Biochemist: The target is a carrier domain-containing protein from Cystobacterineae: MITMGTQAEKAGAANEVVDKLRQVVLEVLKLDISPRELSGDTNLYELGLESLNVVVLLTSIEKAFDIVIDVEDLSADLFSRWDDLAAFVESKVNGR

The starting nanobody, numbered sequentially, is: EVQLVESGGGLVQAGGSLRLSCVASGISYGLDLMAWYRQPPGNERDWVATISVENTRYADSVKGRFTVSRDNAKNTLYLQMNSLEPEDTATYYCWDIFKNIWGQGTLVTVSS

The two are predicted to dock like this:
């Protein structure tokens, strides 16, 4: 599948959002894994997310996507499933 | 307005080396979070390496053989590829992650 080579295709903007989010998360958590490992039920707490670096992650997401994340939108569950985080960020990018 | 242009690809024998460059053309600004990806013929685009201000990360398949670096004064990202193997044959792309800008790619062919 040649998804990244044609990043401007149809719903390609949504694919670009998730791919960009993967790189931001890997950078904040200093993970040496393939971006594809961030998928489905991947639990960021199991990969090293914690109270000290979650603030950096949120700030990095806000900067990367030019969005505002309100504290009322946050729950601990948000980071326990990759798909939930990805959907949240996509919703913020699309709804802004 | 900003474009990324890769260069340095070509044909090389197994065991050889190549150095790829990725130059940001147009209005110059920082290379805060950049990556190299590659797409082998007939296959999906795969992650190779990522470089930020503080950190570099590599796919397991290239660790110890490839080195990513940058020259901020020249707005240029580099990929030094050593001990090349036929499996490294691919079109290599650079990606400015924050700006979401990809280069056009440069073909690397490693013959056995």
């Amino acid at each position: 599948m040649i998804t990244m080579g044609t990043q401007a295709e149809k719903a390609g903007a949504a694919n670009e959002v998730v791919d960009k989010l993967r790189q931001v998360v890997l950078e904040v958590l200093k993970l040496d894994i393939s971006p594809r490992e961030l998928s489905g039920d991947t639990n960021l707490y199991e990969l090293g997310l914690e109270s000290l670096n979650v603030v950096v992650l949120l700030t990095s997401i806000e900067k990367a996507f030019d969005i505002v994340i309100d504290v009322e939108d946050l729950s601990a569950d948000l980071f326990s499933r990759w798909d939930d985080l990805a959907a949240f960020v996509e919703s913020k990018v699309n709804g802004r | 307005e900003v474009q990324l242009v890769e260069s340095g690809g070509g044909l090389v024998q197994a065991g050889g080396s190549l150095r790829l460059s990725c130059v940001a053309s147009g209005i110059s600004y920082g290379l805060d979070l950049m990556a190299w990806y590659r797409q082998p013929p007939g296959n999906e685009r795969d992650w190779v390496a990522t470089i930020s201000v503080e950190n570099t990360r590599y796919a397991d398949s290239v660790k110890g053989r490839f080195t990513v670096s940058r020259d901020n004064a020249k707005n240029t990202l580099y990929l030094q590829m050593n001990s090349l193997e036929p499996e490294d044959t691919a079109t290599y792309y650079c990606w400015d992650i924050f700006k979401n800008i990809w280069g056009q790619g440069t073909l690397v062919t490693v013959s056995s």

Structural biologist: All structures and binding effects here are predicted, not measured.

Biochemist: The binder's L33 in CDR1 and S52 and R57 in CDR2 all contact target E27, and R57 also reaches Q23 and L26. Does L33E/S52A/R57K disrupt association?

Structural biologist: Yes, predicted association is disrupted, and no reliable pose emerges. Adding an acid beside E27 while removing serine's hydrogen bond to it may be costly.

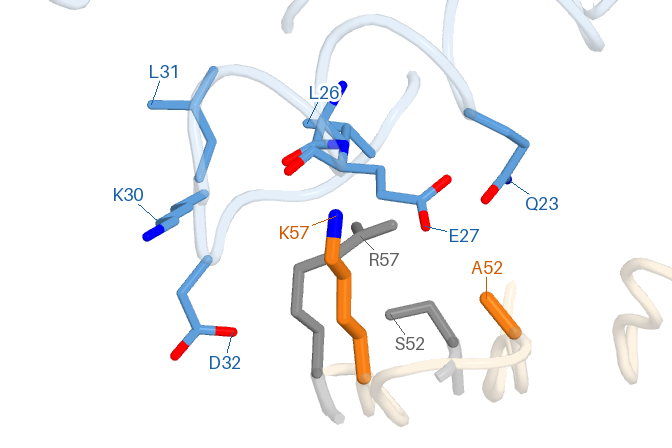
R57K and S52A near target Q23, L26 and E27, with old side chains gray, new ones orange and target residues blue. Each close-up shows one of several predicted models, with close polar atoms joined by dashes; the description keeps to bonds found in a majority of the models.

Biochemist: I97 in CDR3 rests against target Q23. Is the binder improved by I97L?

Structural biologist: It appears not; predicted binding worsens and the pose is uncertain. Leucine branches farther from the backbone, so shape probably matters here.

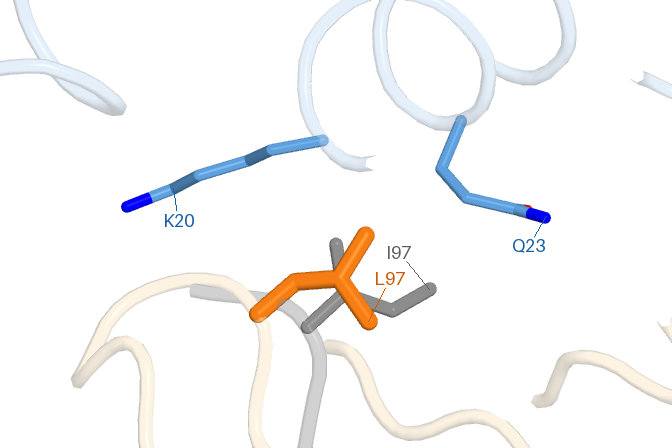
I97L with target K20 and Q23.

Biochemist: E54 in CDR2 forms a salt bridge with target K30. Should E54D be avoided?

Structural biologist: No, it boosts predicted binding. Aspartate keeps the bridge despite lying near the like-charged target E27, perhaps with less flexibility to lose. It enters the working design.

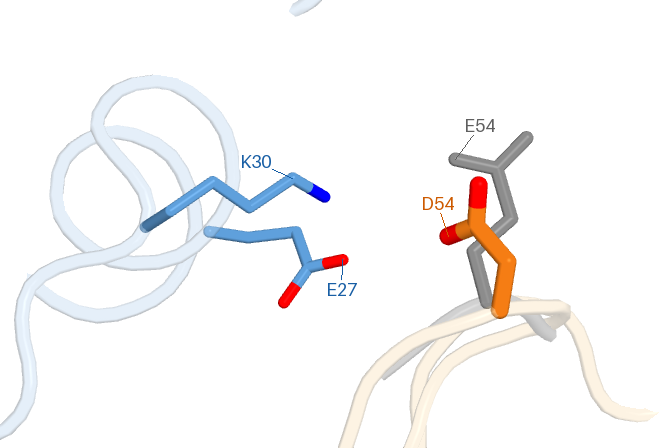
E54D with target E27 and K30.

Biochemist: N55 in CDR2 grazes target E27 and K30, while I97 meets Q23. Verdict on N55Y/I97V?

Structural biologist: Strongly detrimental in the prediction. There is no dependable pose, and this mutant alone cannot separate the two mutations.

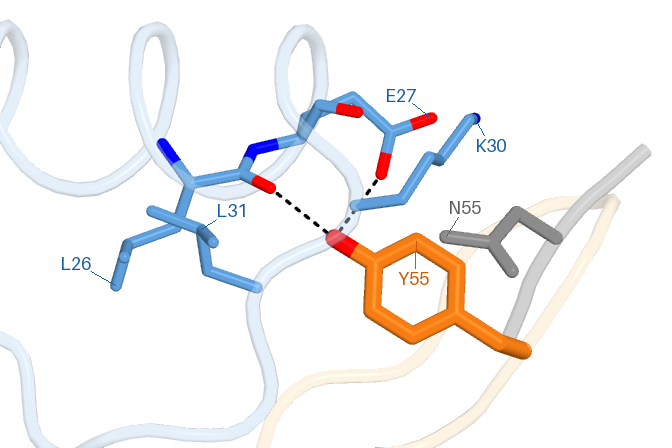
N55Y with target L26, E27, K30 and L31.

Biochemist: Predict the outcome of N55Y alone, replacing that lightly touching asparagine.

Structural biologist: Complex formation is predicted to be strongly disfavoured, again without a settled pose. Tyrosine suffices for the loss in this background, for unclear reasons.

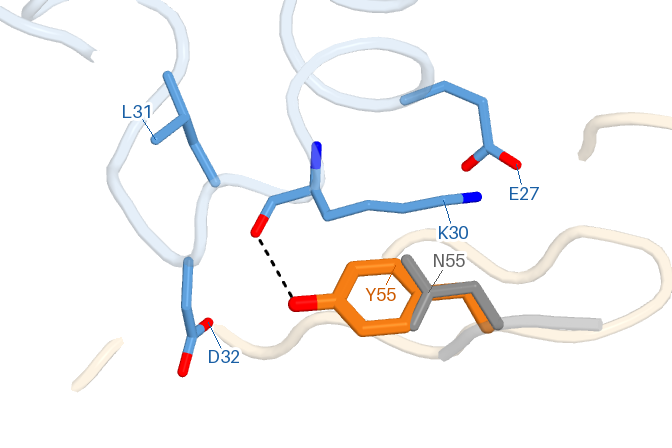
N55Y with target E27, K30, L31 and D32.

Biochemist: S52 hydrogen-bonds to target E27. F98 in CDR3 touches target A64 and bonds to K20 through its backbone. Comment on whether S52Y/F98W favours binding.

Structural biologist: It heavily disfavours predicted binding, leaving the pose unresolved. Both side chains grow, so crowding is plausible.

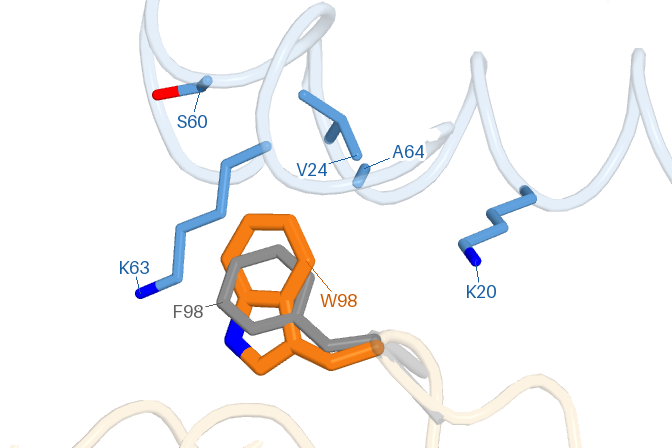
F98W with target K20, V24, K63 and A64.

Biochemist: T50 in CDR2 hydrogen-bonds to target Q23, I97 leans on it, and F98 meets K20 and A64. Does T50Y/I97Y/F98W disrupt association?

Structural biologist: Yes, severely, the prediction says, with no trustworthy pose. Three enlarged side chains may overfill the space against the target's helices.

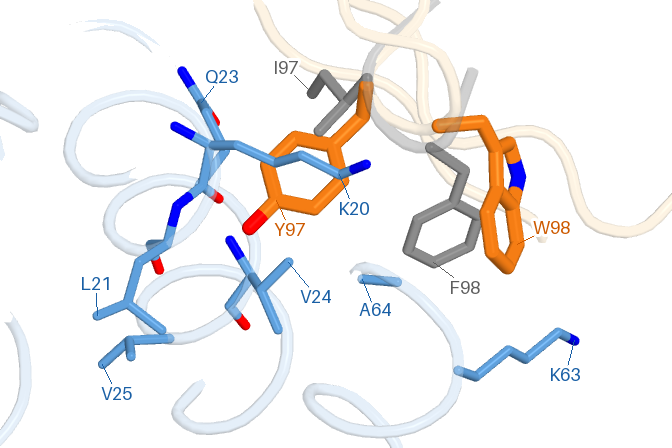
I97Y and F98W laid onto the earlier design's pose, with target K20, Q23, V24 and A64.

Biochemist: G30 in CDR1 has no stable contact, while F98 has target K20 and A64. Is the binder improved by G30T/F98Y?

Structural biologist: It appears so, with a large predicted gain, and both join the working design. Y98 keeps the same partners and T30 stays off the target, while salt bridges from binder E44 to target R36 and binder R57 to target E27 disappear. The contacts don't explain the gain, and neither mutation can claim it alone.

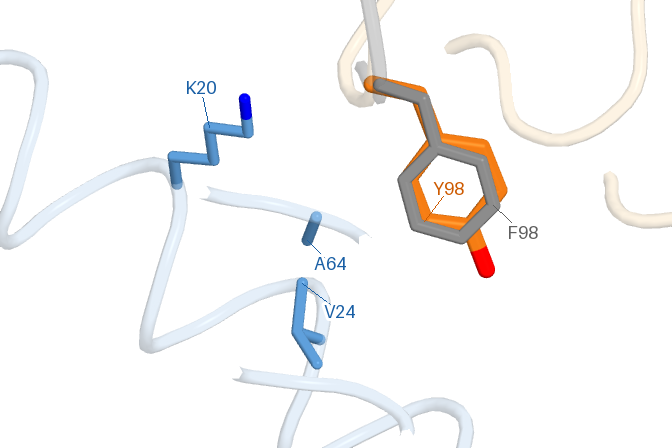
F98Y with target K20, V24 and A64.

Biochemist: L33 lies against target E27, D54 pairs with K30, and Y58 in CDR2 brushes target D32. Should L33D/D54Y/Y58D be avoided?

Structural biologist: Yes, predicted binding drops steeply, with no convincing pose. The mutant probably suffers from placing acids near two target acids and removing K30's partner.

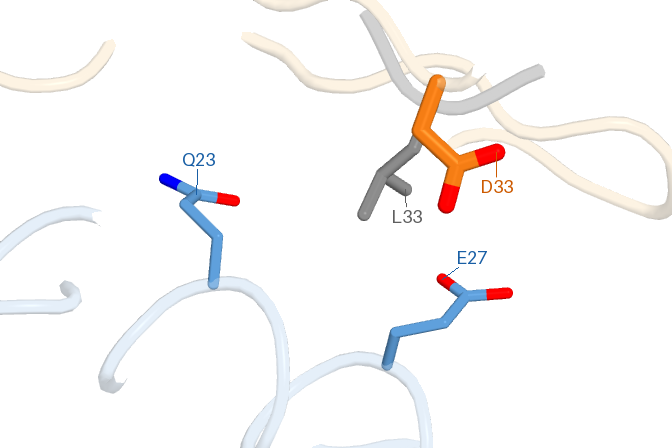
L33D with target Q23 and E27.

Biochemist: S28 in CDR1 and T56 in CDR2 lack steady contacts; Y98 meets target K20 and A64. Verdict on S28G/T56I/Y98L?

Structural biologist: Predicted to be very detrimental. L98 retains both contacts, and G28 and I56 gain none. Losing the aromatic ring or loosening CDR1 could matter, but the contacts don't say.

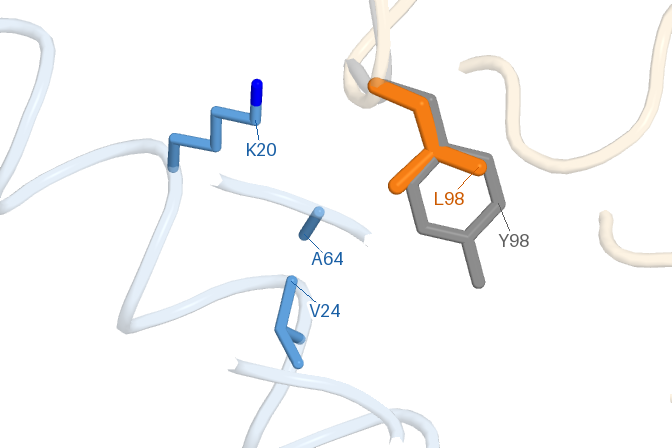
Y98L with target K20, V24 and A64.

Biochemist: N55 still only skims target E27 and K30. Predict the outcome of N55Y now that T30 and Y98 are present.

Structural biologist: Complex formation is predicted to be disfavoured. This time tyrosine has a defined place, against E27 and K30 with a hydrogen bond to target L26's backbone. Added contacts evidently don't guarantee a gain.

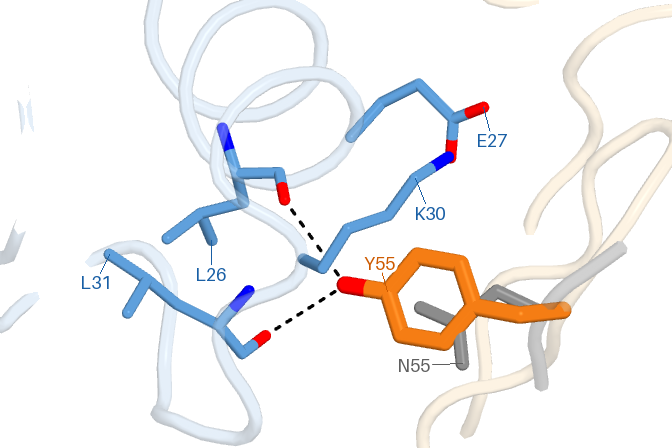
N55Y with target L26, E27, K30 and L31.

Biochemist: I97 now touches target K20 as well as Q23. Comment on whether I97V favours or disfavours binding.

Structural biologist: It does neither in the prediction, so the working design stands. Valine keeps both contacts and, unlike leucine, shares isoleucine's branching next to the backbone, which may explain the tolerance.

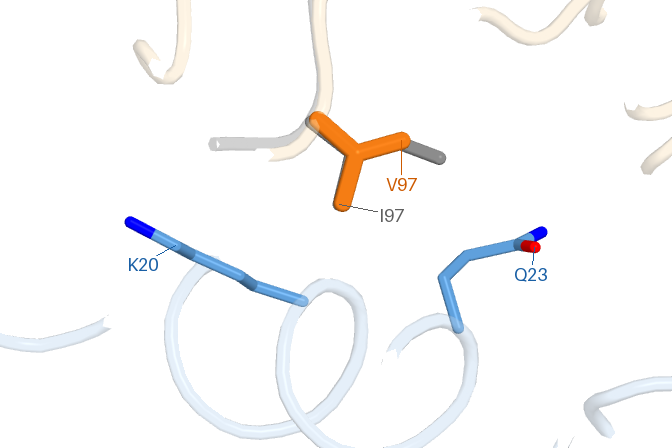
I97V with target K20 and Q23.

Biochemist: N55 grazes target E27 and K30, T56 has no steady partner, and I97 meets K20 and Q23. Does N55Y/T56I/I97V disrupt association?

Structural biologist: No, predicted association is promoted, and the working design takes all three. Y55 lies against target L26, E27 and K30 and hydrogen-bonds to the backbones of L26 and L31. V97 keeps its partners, and I56 has none.

Binder R57 leaves target Q23 and L26 and gains a bond to K30's backbone. Binder D32 gains a salt bridge to target K63, and binder L33 reaches Q23. Since N55Y alone loses and I97V alone is neutral, the benefit seems to need the combination, perhaps with I56 reshaping CDR2.

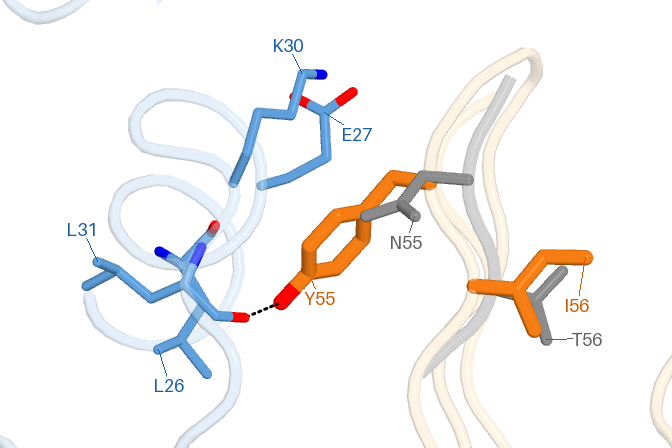
N55Y and T56I with target L26, E27, K30 and L31.

Biochemist: L33 touches target Q23 and E27, and S52 bonds to E27. R57 bonds to the backbones of target K30 and L31 and pairs with target D32. Is the binder improved by L33M/S52H/R57K?

Structural biologist: It appears not; predicted binding worsens greatly and no pose is secure. Histidine may crowd E27, and lysine offers fewer hydrogen-bonding groups than arginine.

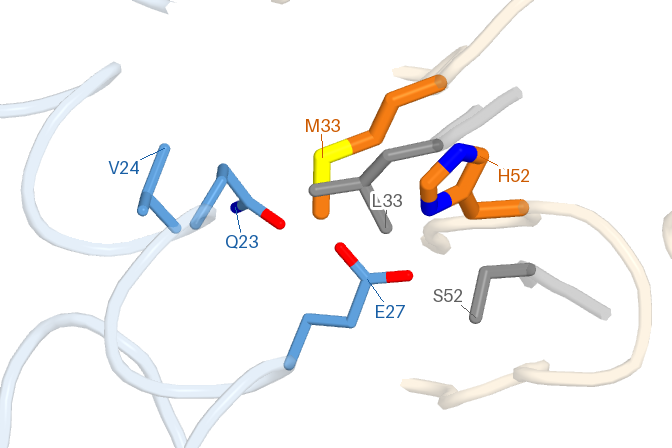
L33M and S52H with target Q23, V24 and E27.

Biochemist: T50 bonds to target Q23, Y55 to the L26 and L31 backbones, and R57 holds the K30–D32 loop. Should T50V/Y55Q/R57K be avoided?

Structural biologist: Yes, predicted binding falls sharply, without a credible pose. Valine lacks threonine's hydroxyl and glutamine lacks tyrosine's ring, so several anchors may weaken together.

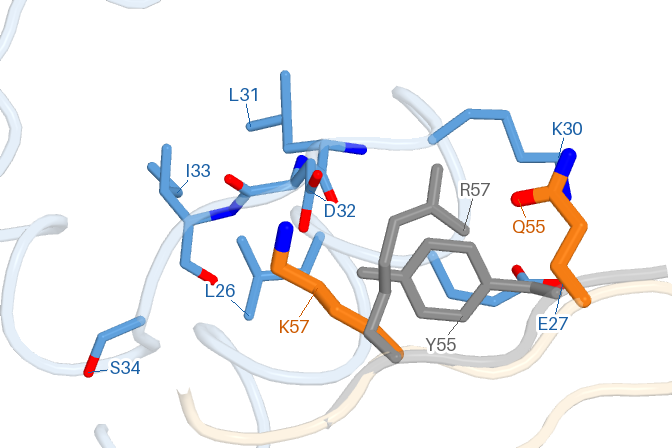
Y55Q and R57K laid onto the earlier design's pose, with target L26, E27, K30, L31 and D32.

Biochemist: S52 bonds to target E27, Y55 to the L26 and L31 backbones, and R57 to the K30–D32 loop. Verdict on S52K/Y55F/R57K?

Structural biologist: Highly detrimental, as modelled. K52 gains a salt bridge to E27, but F55 keeps only its packing. K57 touches target L31 and D32 without arginine's hydrogen bonds or salt bridge, and binder Y98 loses contact with target V24. The lost polar bonds probably outweigh the new bridge.

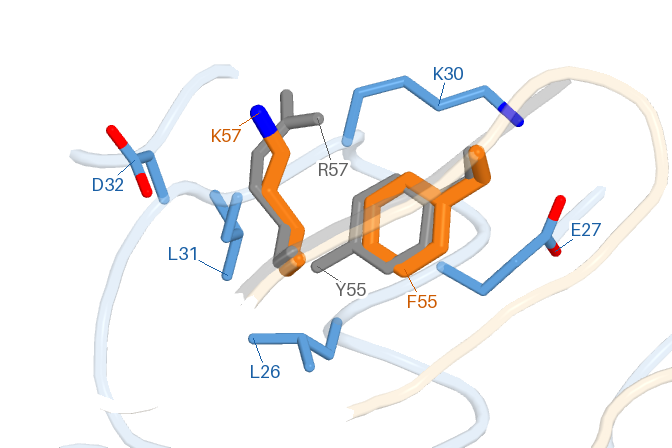
Y55F and R57K with target L26, E27, K30, L31 and D32.

Biochemist: Y55 and R57 bond to the target's backbone around L31, while Y98 meets target K20, V24, K63 and A64. Predict the outcome of Y55F/R57L/Y98I.

Structural biologist: Complex formation is predicted to be greatly disfavoured, and the pose is indeterminate. Neither F55 nor L57 has a side chain able to hydrogen-bond, and I98 lacks a ring; any of these could contribute.

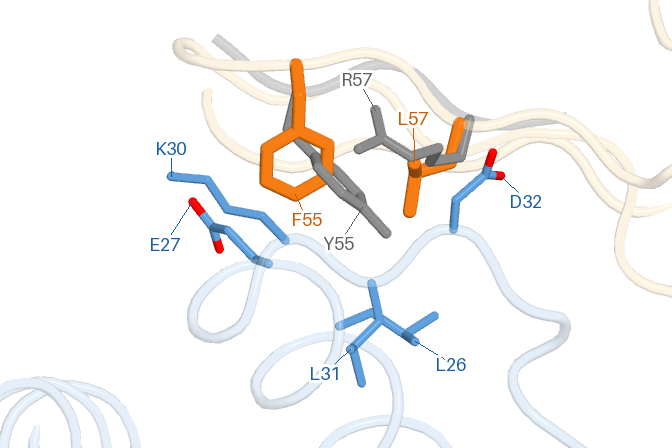
Y55F and R57L with target L26, K30, L31 and D32.

Biochemist: D54 pairs with target K30, and V97 sits against K20 and Q23. Comment on whether D54S/V97L favours binding.

Structural biologist: It strongly disfavours predicted binding, with no firm pose. Serine cannot form the salt bridge, and leucine at 97 already fares poorly alone, so both may cost something.

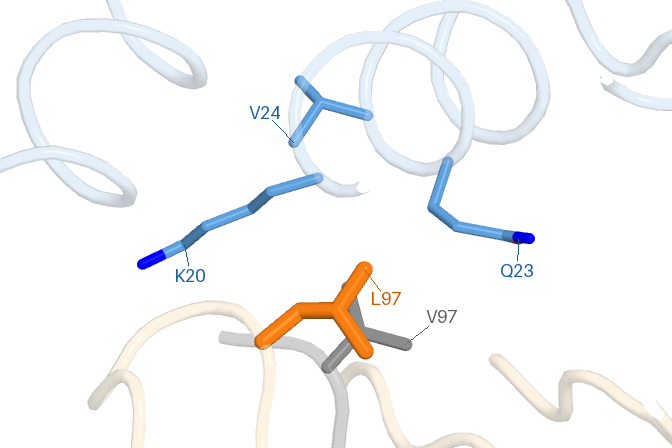
V97L with target K20, Q23 and V24.

Biochemist: Which design is best overall?

Structural biologist: The one carrying G30T/E54D/N55Y/T56I/I97V/F98Y, predicted to bind far better than the start, with a confidently modelled interface: EVQLVESGGGLVQAGGSLRLSCVASGISYTLDLMAWYRQPPGNERDWVATISVDYIRYADSVKGRFTVSRDNAKNTLYLQMNSLEPEDTATYYCWDVYKNIWGQGTLVTVSS

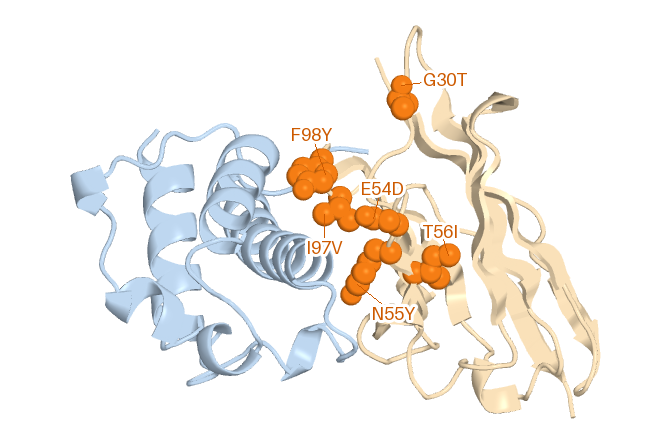
The whole final complex, with the target pale blue, the binder pale orange and side chains that differ from the start as orange spheres.

Biochemist: What does this target want from a binder?

Structural biologist: The predictions favour small hydroxyl side chains at binder 50 and 52, bonding to target Q23 and E27, with L33 against both. They favour an acid at 54 for target K30, preferably aspartate, and arginine at 57 for the K30–D32 loop. Tyrosine at 55 adds backbone hydrogen bonds but helps only alongside I56 and V97.

In CDR3, they favour valine or isoleucine at 97 and tyrosine at 98, though its gain comes together with T30. W95 rests on target D19, K20 and Q23. The framework, never varied, supplies Y37 for Q23, residues 44–46 for R36, and W47 for S34 and P35.

The predictions argue against leucine at 97. Less certainly, since these mutations come in groups, they argue against acids at 33, bulk at 50 or 52, losing the acid at 54 or arginine at 57, and tryptophan or aliphatic side chains at 98.